User: The target is a DsrE family protein from Pseudomonadota.

Target sequence: MQLGIVVVDDRCAPHAIGLLKAAQARDWTSRCFLTDRGVFLLKDPEFRGLLDEGKTHFSICELSIERYADDGVSVHELEDKIVVGGQYQNAELVHNSDQVLVF

Starting minibinder: GVHNLEVLQPTEAERKNPKALARYVRNVFDVAELPKDAGRKMRVRFELEGVPVDVDASNIPEKKKEFLKLVKEKAEDGEPADLRVSITDN

Co-folded model of the target and the binder:
């Protein structure tokens, strides 16, 4: 099973993180794309732990990083753990995933 | 509160192909089981040709068998399946 998760809203961070952890515990492959307000997950310590483990393919929307840079959103020191991109990363997530959930 | 998740619906190709549609349904059931491992509950509603099937963690094995039978029966009429899926997380 390959699970795709798109996070567009940071209010659902605990739900998205929980599903990623459950998928990893089952040795599923997973992809996660952060866009819009979902980019604030970079500031969540629990999410940062998932980046460090490197078991999920993470990507993040460049335009959304720029939009929220003044609010503390940055990929500084994370460039080797998350792919900066845009709609092509979202499209690859949808193409490669057996199921996709959007938060 | 109750949060409705957006779920990728079956493609037109999947709606027309019985094996592909059954695989789509099995994948949704697999996803529905994830929160059980985390001690959470997720509800899944399938609606096939207007007939609803409601699923939660306590009934997944029985509902999976029941619903795959309905999908197989629908496939026999040769028309694309009208299947809708919604997921809620409390």
């Amino acid at each position: 099973m390959q699970l795709g998760i798109v996070v567009v809203d940071d209010r659902c961070a605990p739900h998205a993180i929980g599903l990623l952890k459950a998928a990893q515990a089952r040795d599923w492959t997973s992809r996660c794309f952060l866009t819009d307000r979902g980019v604030f997950l970079l500031k969540d310590p629990e999410f940062r732990g998932l980046l460090d483990e490197g078991k999920t393919h993470f990507s993040i929307c460049e335009l959304s990083i720029e939009r929220y840079a003044d609010d503390g959103v940055s990929v500084h020191e994370l460039e080797d753990k998350i792919v900066v991109g845009g709609q092509y990363q979202n499209a690859e997530l949808v193409h490669n995933s057996d199921q996709v959930l959007v938060f | 509160g109750v949060h409705n998740l957006e779920v990728l619906q079956p493609t037109e190709a999947e709606r027309k192909n019985p094996k592909a549609l059954a695989r789509y349904v099995r994948n949704v059931f697999d996803v529905a089981e994830l929160p059980k491992d985390a001690g959470r509950k997720m509800r899944v509603r399938f609606e096939l040709e207007g007939v609803p099937v409601d699923v939660d963690a306590s009934n997944i094995p029985e509902k999976k068998k029941e619903f795959l039978k309905l999908v197989k029966e629908k496939a026999e009429d040769g028309e694309p399946a009208d299947l809708r899926v919604s997921i809620t997380d409390n």

Advisor: All structures and outcomes here are computed predictions, plausible but untested by experiment.

User: The first trial is L5V, in a binder loop where leucine rests against the target's F103. Is it expected to enhance or reduce affinity?

Advisor: It is expected to reduce it sharply, so the starting design remains the baseline. The variant has no reliable predicted placement on the target, which leaves no contacts to explain the loss.

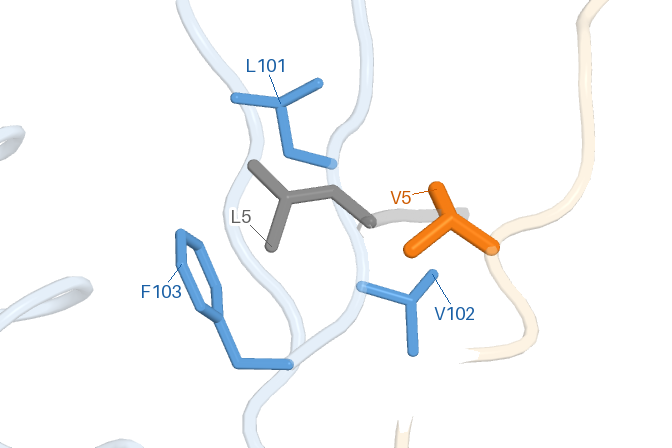
L5V laid onto the starting pose near target L101, V102 and F103, with the old side chain gray, the new one orange and target residues blue. These views use one predicted model apiece and draw its polar contacts as dashes; some don't hold up in repeat predictions, and the text doesn't count them.

User: P35, in the binder's second helix, lies against target L19. Is P35A likely to hurt the interaction?

Advisor: No, it should help greatly, and P35A enters the baseline. Alanine only grazes L19, while binder L5 and V7 gain contacts with target L101 and Q99, and binder L8 and L34 lose some. Removing a rigid proline may let the helix settle more favorably.

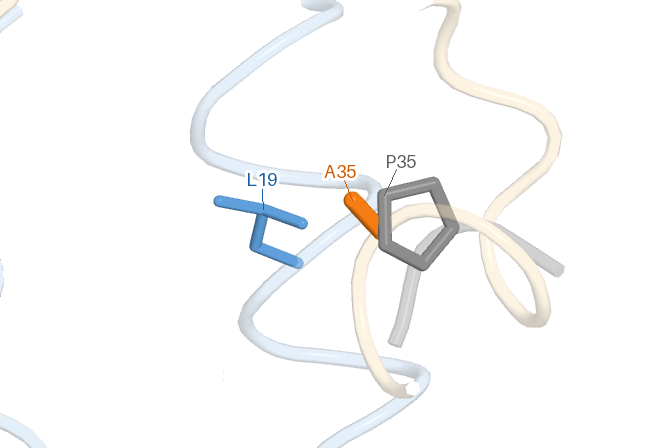
P35A beside target L19.

User: D89, on the binder's third strand, touches and hydrogen-bonds to target H15. Is binding worse or better with D89E?

Advisor: Neither, as predicted, so D89 stays. Glutamate keeps both interactions with H15, suggesting that a longer acid does much the same job.

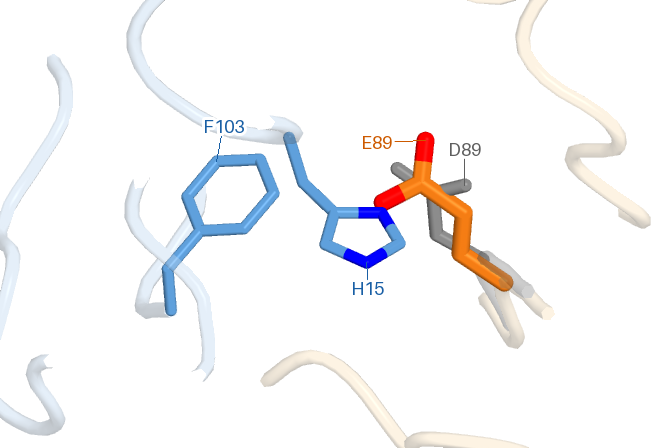
D89E with target H15 and F103.

User: The binder's loop residue H3 contacts target C12 and H15. Does H3N weaken binding?

Advisor: No, predicted binding looks unaffected, and the baseline stands. Asparagine loses C12 and only brushes H15, so the histidine's contacts probably contribute little.

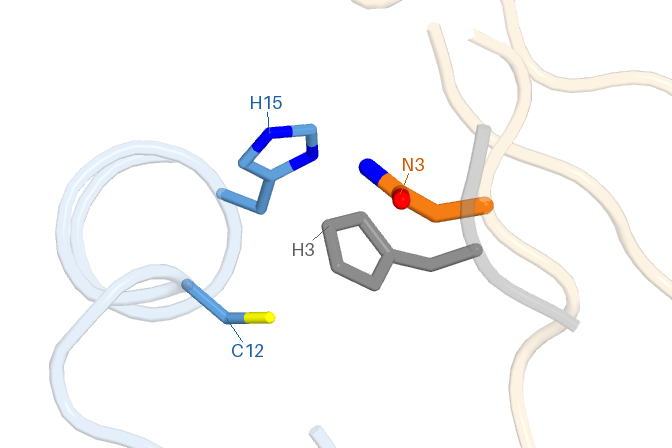
H3N near target C12 and H15.

User: E33, in the binder's second helix, lightly touches target R26. Does E33A improve recognition of the target?

Advisor: No, recognition is predicted to worsen, so E33 stays. The alanine backbone hydrogen-bonds to R26, but binder H3, L5 and L8 lose packing against target C12, L101 and V94. A small side chain here may shift how the binder sits, though the local contacts do not explain the loss.

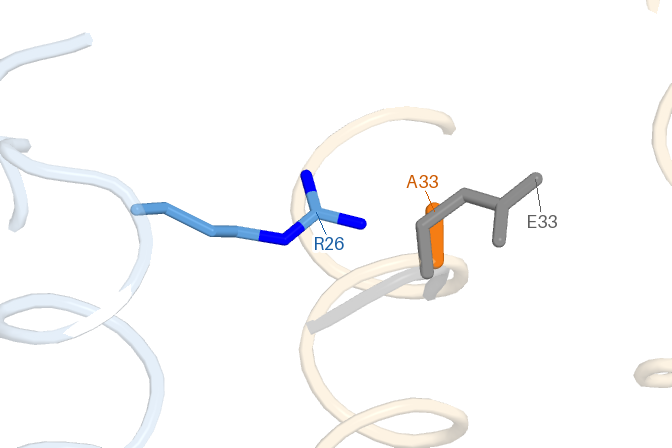
E33A beside target R26.

User: In the same binder helix, A38 skims target G18, L19 and A22. Is A38L expected to raise or lower affinity?

Advisor: It is expected to lower it greatly, and it is dropped. Leucine presses against G18 and L19, while binder L5, E6 and L8 lose packing. The two helices approach closely here, so the extra bulk probably displaces the binder.

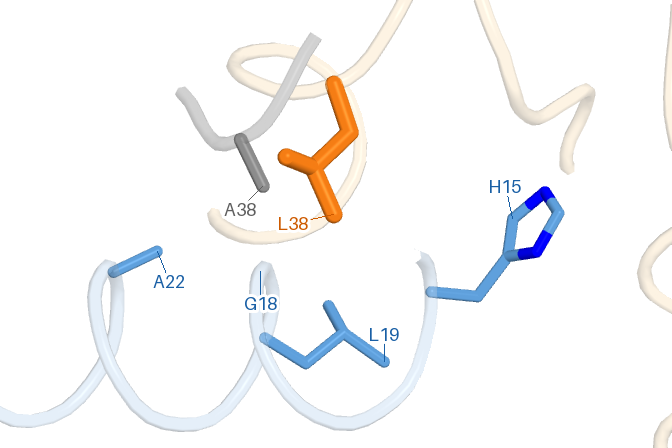
A38L facing target H15, G18, L19 and A22.

User: The binder's loop residue E6 lies against target V102, and their backbones share a hydrogen bond. Is E6R likely to harm the interaction?

Advisor: No, the predicted interaction stays about the same, as does the baseline. Arginine preserves both contacts. A bond between backbones needs no particular side chain, which may be why reversing the charge matters little.

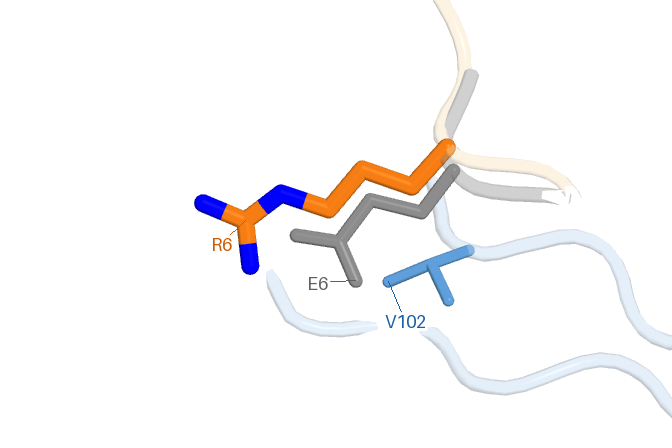
E6R next to target V102.

User: On the baseline carrying P35A, binder L5 touches target L101 and F103. Is binding worse or better with L5V in this setting?

Advisor: Better, according to the prediction, and L5V is carried forward. Valine keeps both contacts, and binder L8 regains a backbone hydrogen bond with target V100. Valine favors extended backbones, which may suit pairing with this target strand. Only P35A separates this trial from the first, so the benefit appears to depend on it.

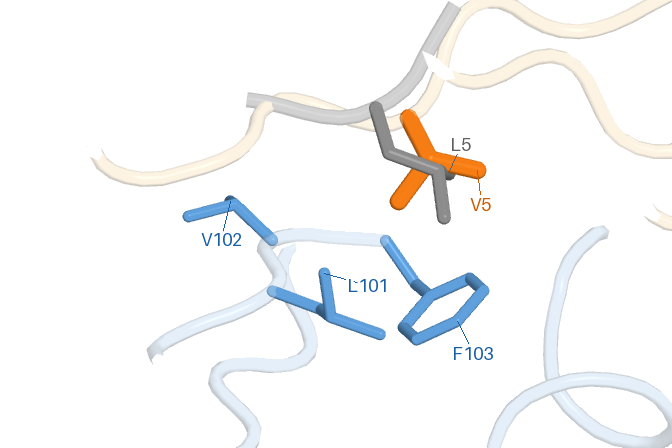
L5V alongside target L101, V102 and F103.

User: L34, in the binder's second helix, nestles among target L19, A22, A23 and W28. Does L34K confer better recognition?

Advisor: No, predicted recognition is far worse, and L34 stays. No dependable bound arrangement emerges. The likely cause is the cost of burying a charge in a largely nonpolar patch that leucine fills well.

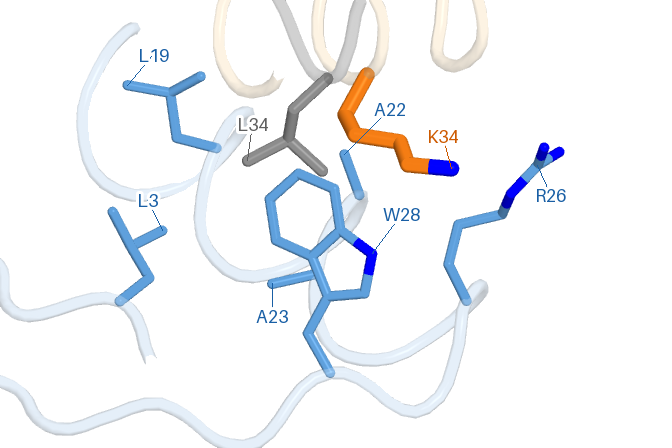
L34K among target L3, L19, A22, A23, R26 and W28.

User: R40, in a binder loop, leans on target H15 and hydrogen-bonds to it. Should R40I enhance or reduce affinity?

Advisor: It is expected to do neither, so the baseline keeps R40. Isoleucine gives up the hydrogen bond but touches target H15, G18 and L19. The wider nonpolar contact may offset the lost polar one.

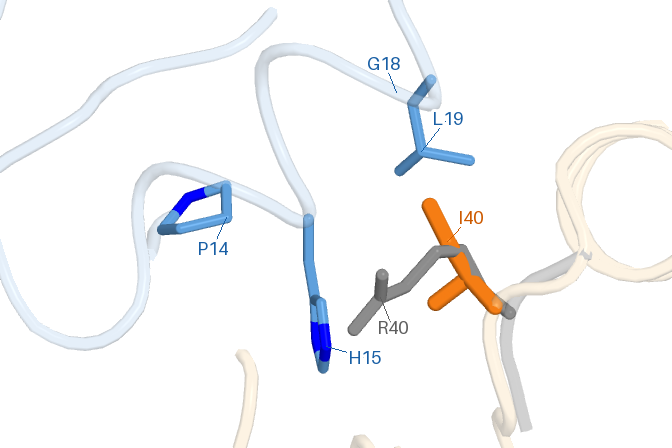
R40I near target P14, H15, G18 and L19.

User: The binder's loop residue L8 rests on target V100, and its backbone hydrogen-bonds to Q99 and V100. Is L8R likely to hurt the interaction?

Advisor: No, it is predicted to help, and L8R joins the baseline. Arginine loses the packing on V100 but keeps both backbone bonds and adds a hydrogen bond to the backbone of target D98. Its long, polar side chain probably secures this segment at one more point.

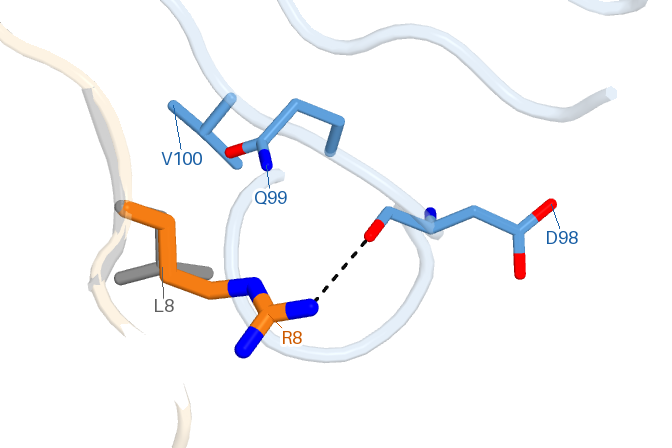
L8R with target D98, Q99 and V100.

User: V31, in the binder's second helix, contacts target Q99. Is binding worse or better with V31N?

Advisor: Much worse in the prediction, so V31 stays. Asparagine still touches Q99, and the contacts alone do not explain the drop. Possibly its amide is shielded from water without finding a hydrogen-bond partner, or it supports the helix less well.

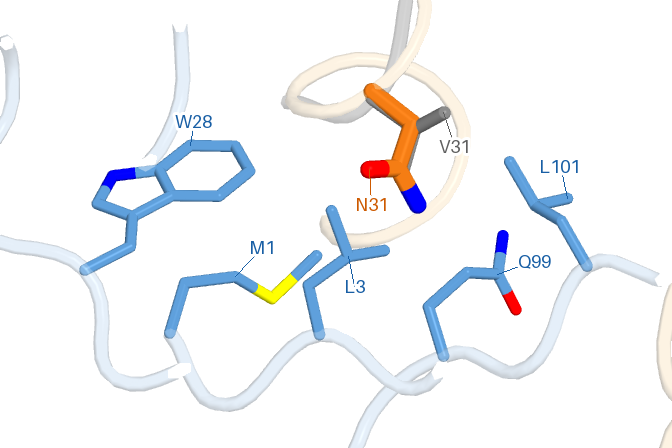
V31N amid target M1, L3, W28, Q99 and L101.

User: Another replacement for that valine against target Q99 is V31I. Does it weaken binding?

Advisor: No, modelled binding looks unaffected, and the baseline holds. Isoleucine keeps Q99 and also reaches target M1 and L3. Taken with V31N, this suggests that nonpolar character matters more here than extra reach.

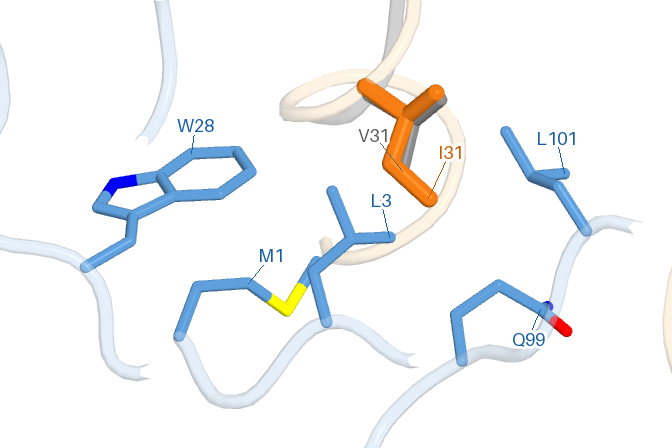
V31I amid target M1, L3, W28, Q99 and L101.

User: Binder D89 still touches and hydrogen-bonds to target H15. Does D89V improve recognition?

Advisor: Yes, recognition is predicted to improve, and D89V becomes part of the baseline. Valine loses the hydrogen bond but lies against both H15 and target F103, while binder R40 gains contact with target P14. Since the longer acid made no difference, a nonpolar side chain seems better suited to these two rings.

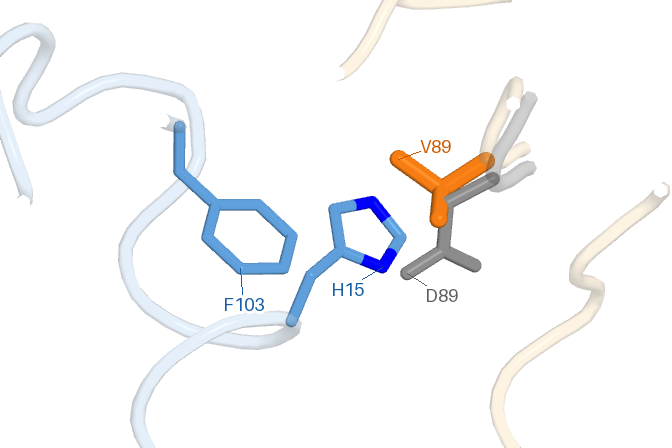
D89V with target H15 and F103.

User: N27, in the binder's second helix, sits against target M1. Is N27M expected to increase or decrease affinity?

Advisor: Neither is expected, so N27 stays. Methionine touches target M1 and D98, and binder H3 and D30 pick up target R11 and M1. These additions may be too exposed to count for much.

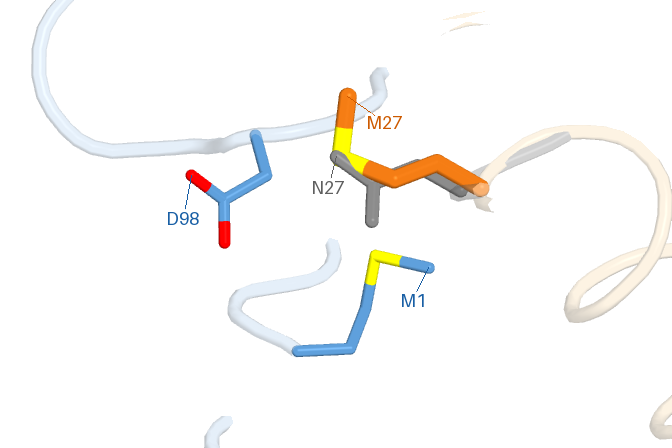
N27M beside target M1 and D98.

User: Binder R40 now touches target P14 as well as H15, keeping its hydrogen bond to H15. Is R40I likely to hurt the interaction on this baseline?

Advisor: No, it is again predicted to stay about the same, and R40 remains. Isoleucine contacts target H15, G18 and L19, and the backbone of binder N90 gains a hydrogen bond to H15. Gains and losses apparently balance.

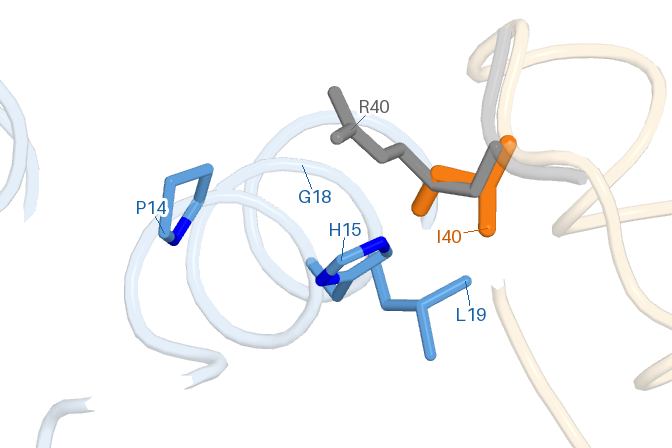
R40I facing target P14, H15, G18 and L19.

User: Binder E33 still makes only glancing contact with target R26. Is binding worse or better with E33W?

Advisor: Neither; computed binding is essentially unchanged, and the baseline stands. Tryptophan also just brushes R26. Because an uncharged residue is tolerated, the loss with alanine is more plausibly about size than charge.

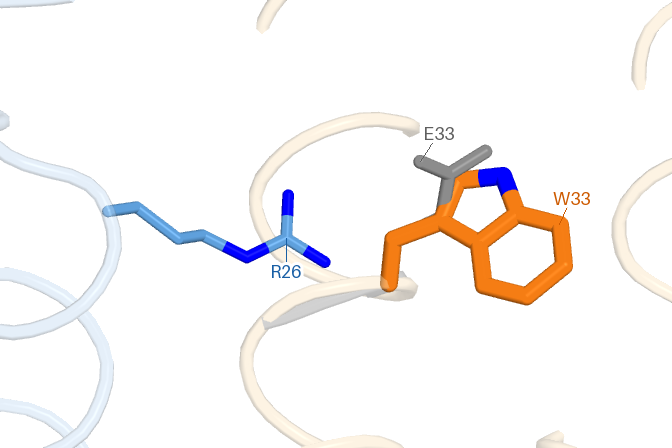
E33W beside target R26.

User: V28, in the binder's second helix, scarcely reaches target Q99. Does V28N weaken binding?

Advisor: No, binding looks unaffected in the prediction, so V28 stays. Asparagine hydrogen-bonds to Q99 and binder V31 gains target M1, but binder R40 loses its hydrogen bond to target H15. The changes may cancel.

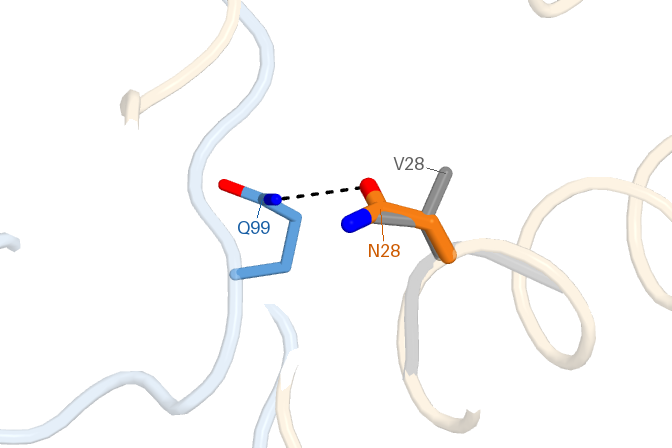
V28N next to target Q99.

User: Binder E6 retains its packing and backbone hydrogen bond with target V102. Does E6K confer improved recognition?

Advisor: No, predicted recognition is unaffected, and E6 stays. Lysine keeps both contacts, as arginine does, again suggesting that this position works mainly through its backbone.

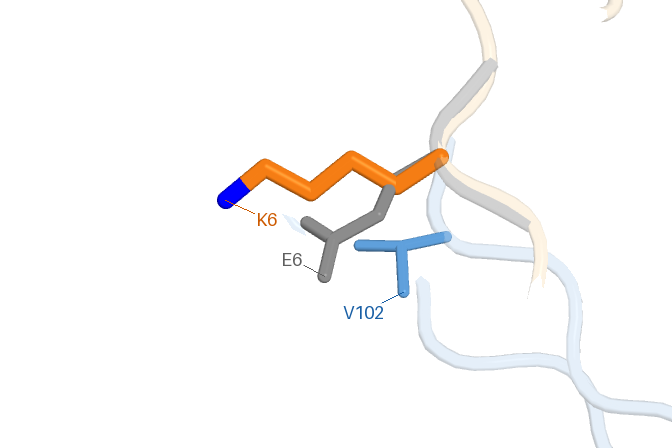
E6K next to target V102.

User: Which design ranks best overall?

Advisor: The one carrying L5V/L8R/P35A/D89V. It is predicted to bind far better than the start, with a confidently modelled interface.

Final sequence: GVHNVEVRQPTEAERKNPKALARYVRNVFDVAELAKDAGRKMRVRFELEGVPVDVDASNIPEKKKEFLKLVKEKAEDGEPADLRVSITVN

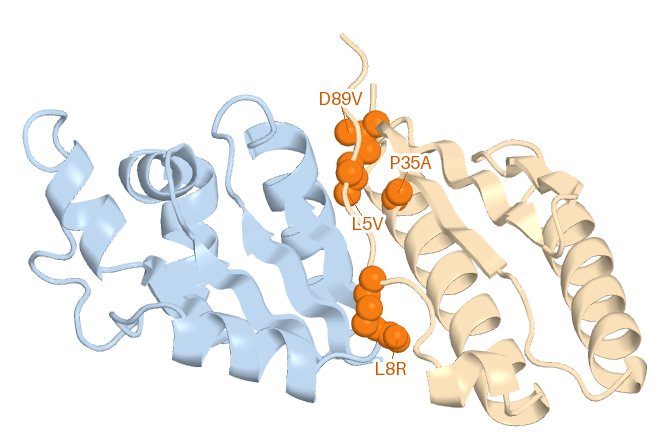
The whole final complex, with the target pale blue, the binder pale orange and the side chains that differ from the start as orange spheres.

User: What does this target want from a binder?

Advisor: The predictions favor an extended binder segment along the target's last strand. Binder positions 6 and 8 supply backbone hydrogen bonds, V5 and V7 cover target Q99, L101 and F103, and arginine at 8 reaches the backbone of target D98. Position 6 accepts either charge, while valine at 5 is favored only with alanine rather than proline at 35.

On the binder's second helix, they favor leucine at 34 against the patch around target L19 and W28, valine or isoleucine at 31, and a small residue at 38. Binder D30 touches target W28 and D37 forms a salt bridge with target R26, though no trial tests either. Near target H15 and F103, valine at binder position 89 is preferred to an acid, and position 40 accepts arginine or isoleucine.

The predictions argue against a charge at binder position 34, a polar amide at 31, bulk at 38, proline at 35 and alanine at 33. Added contacts alone, as at 27 and 28, bring no expected gain in affinity.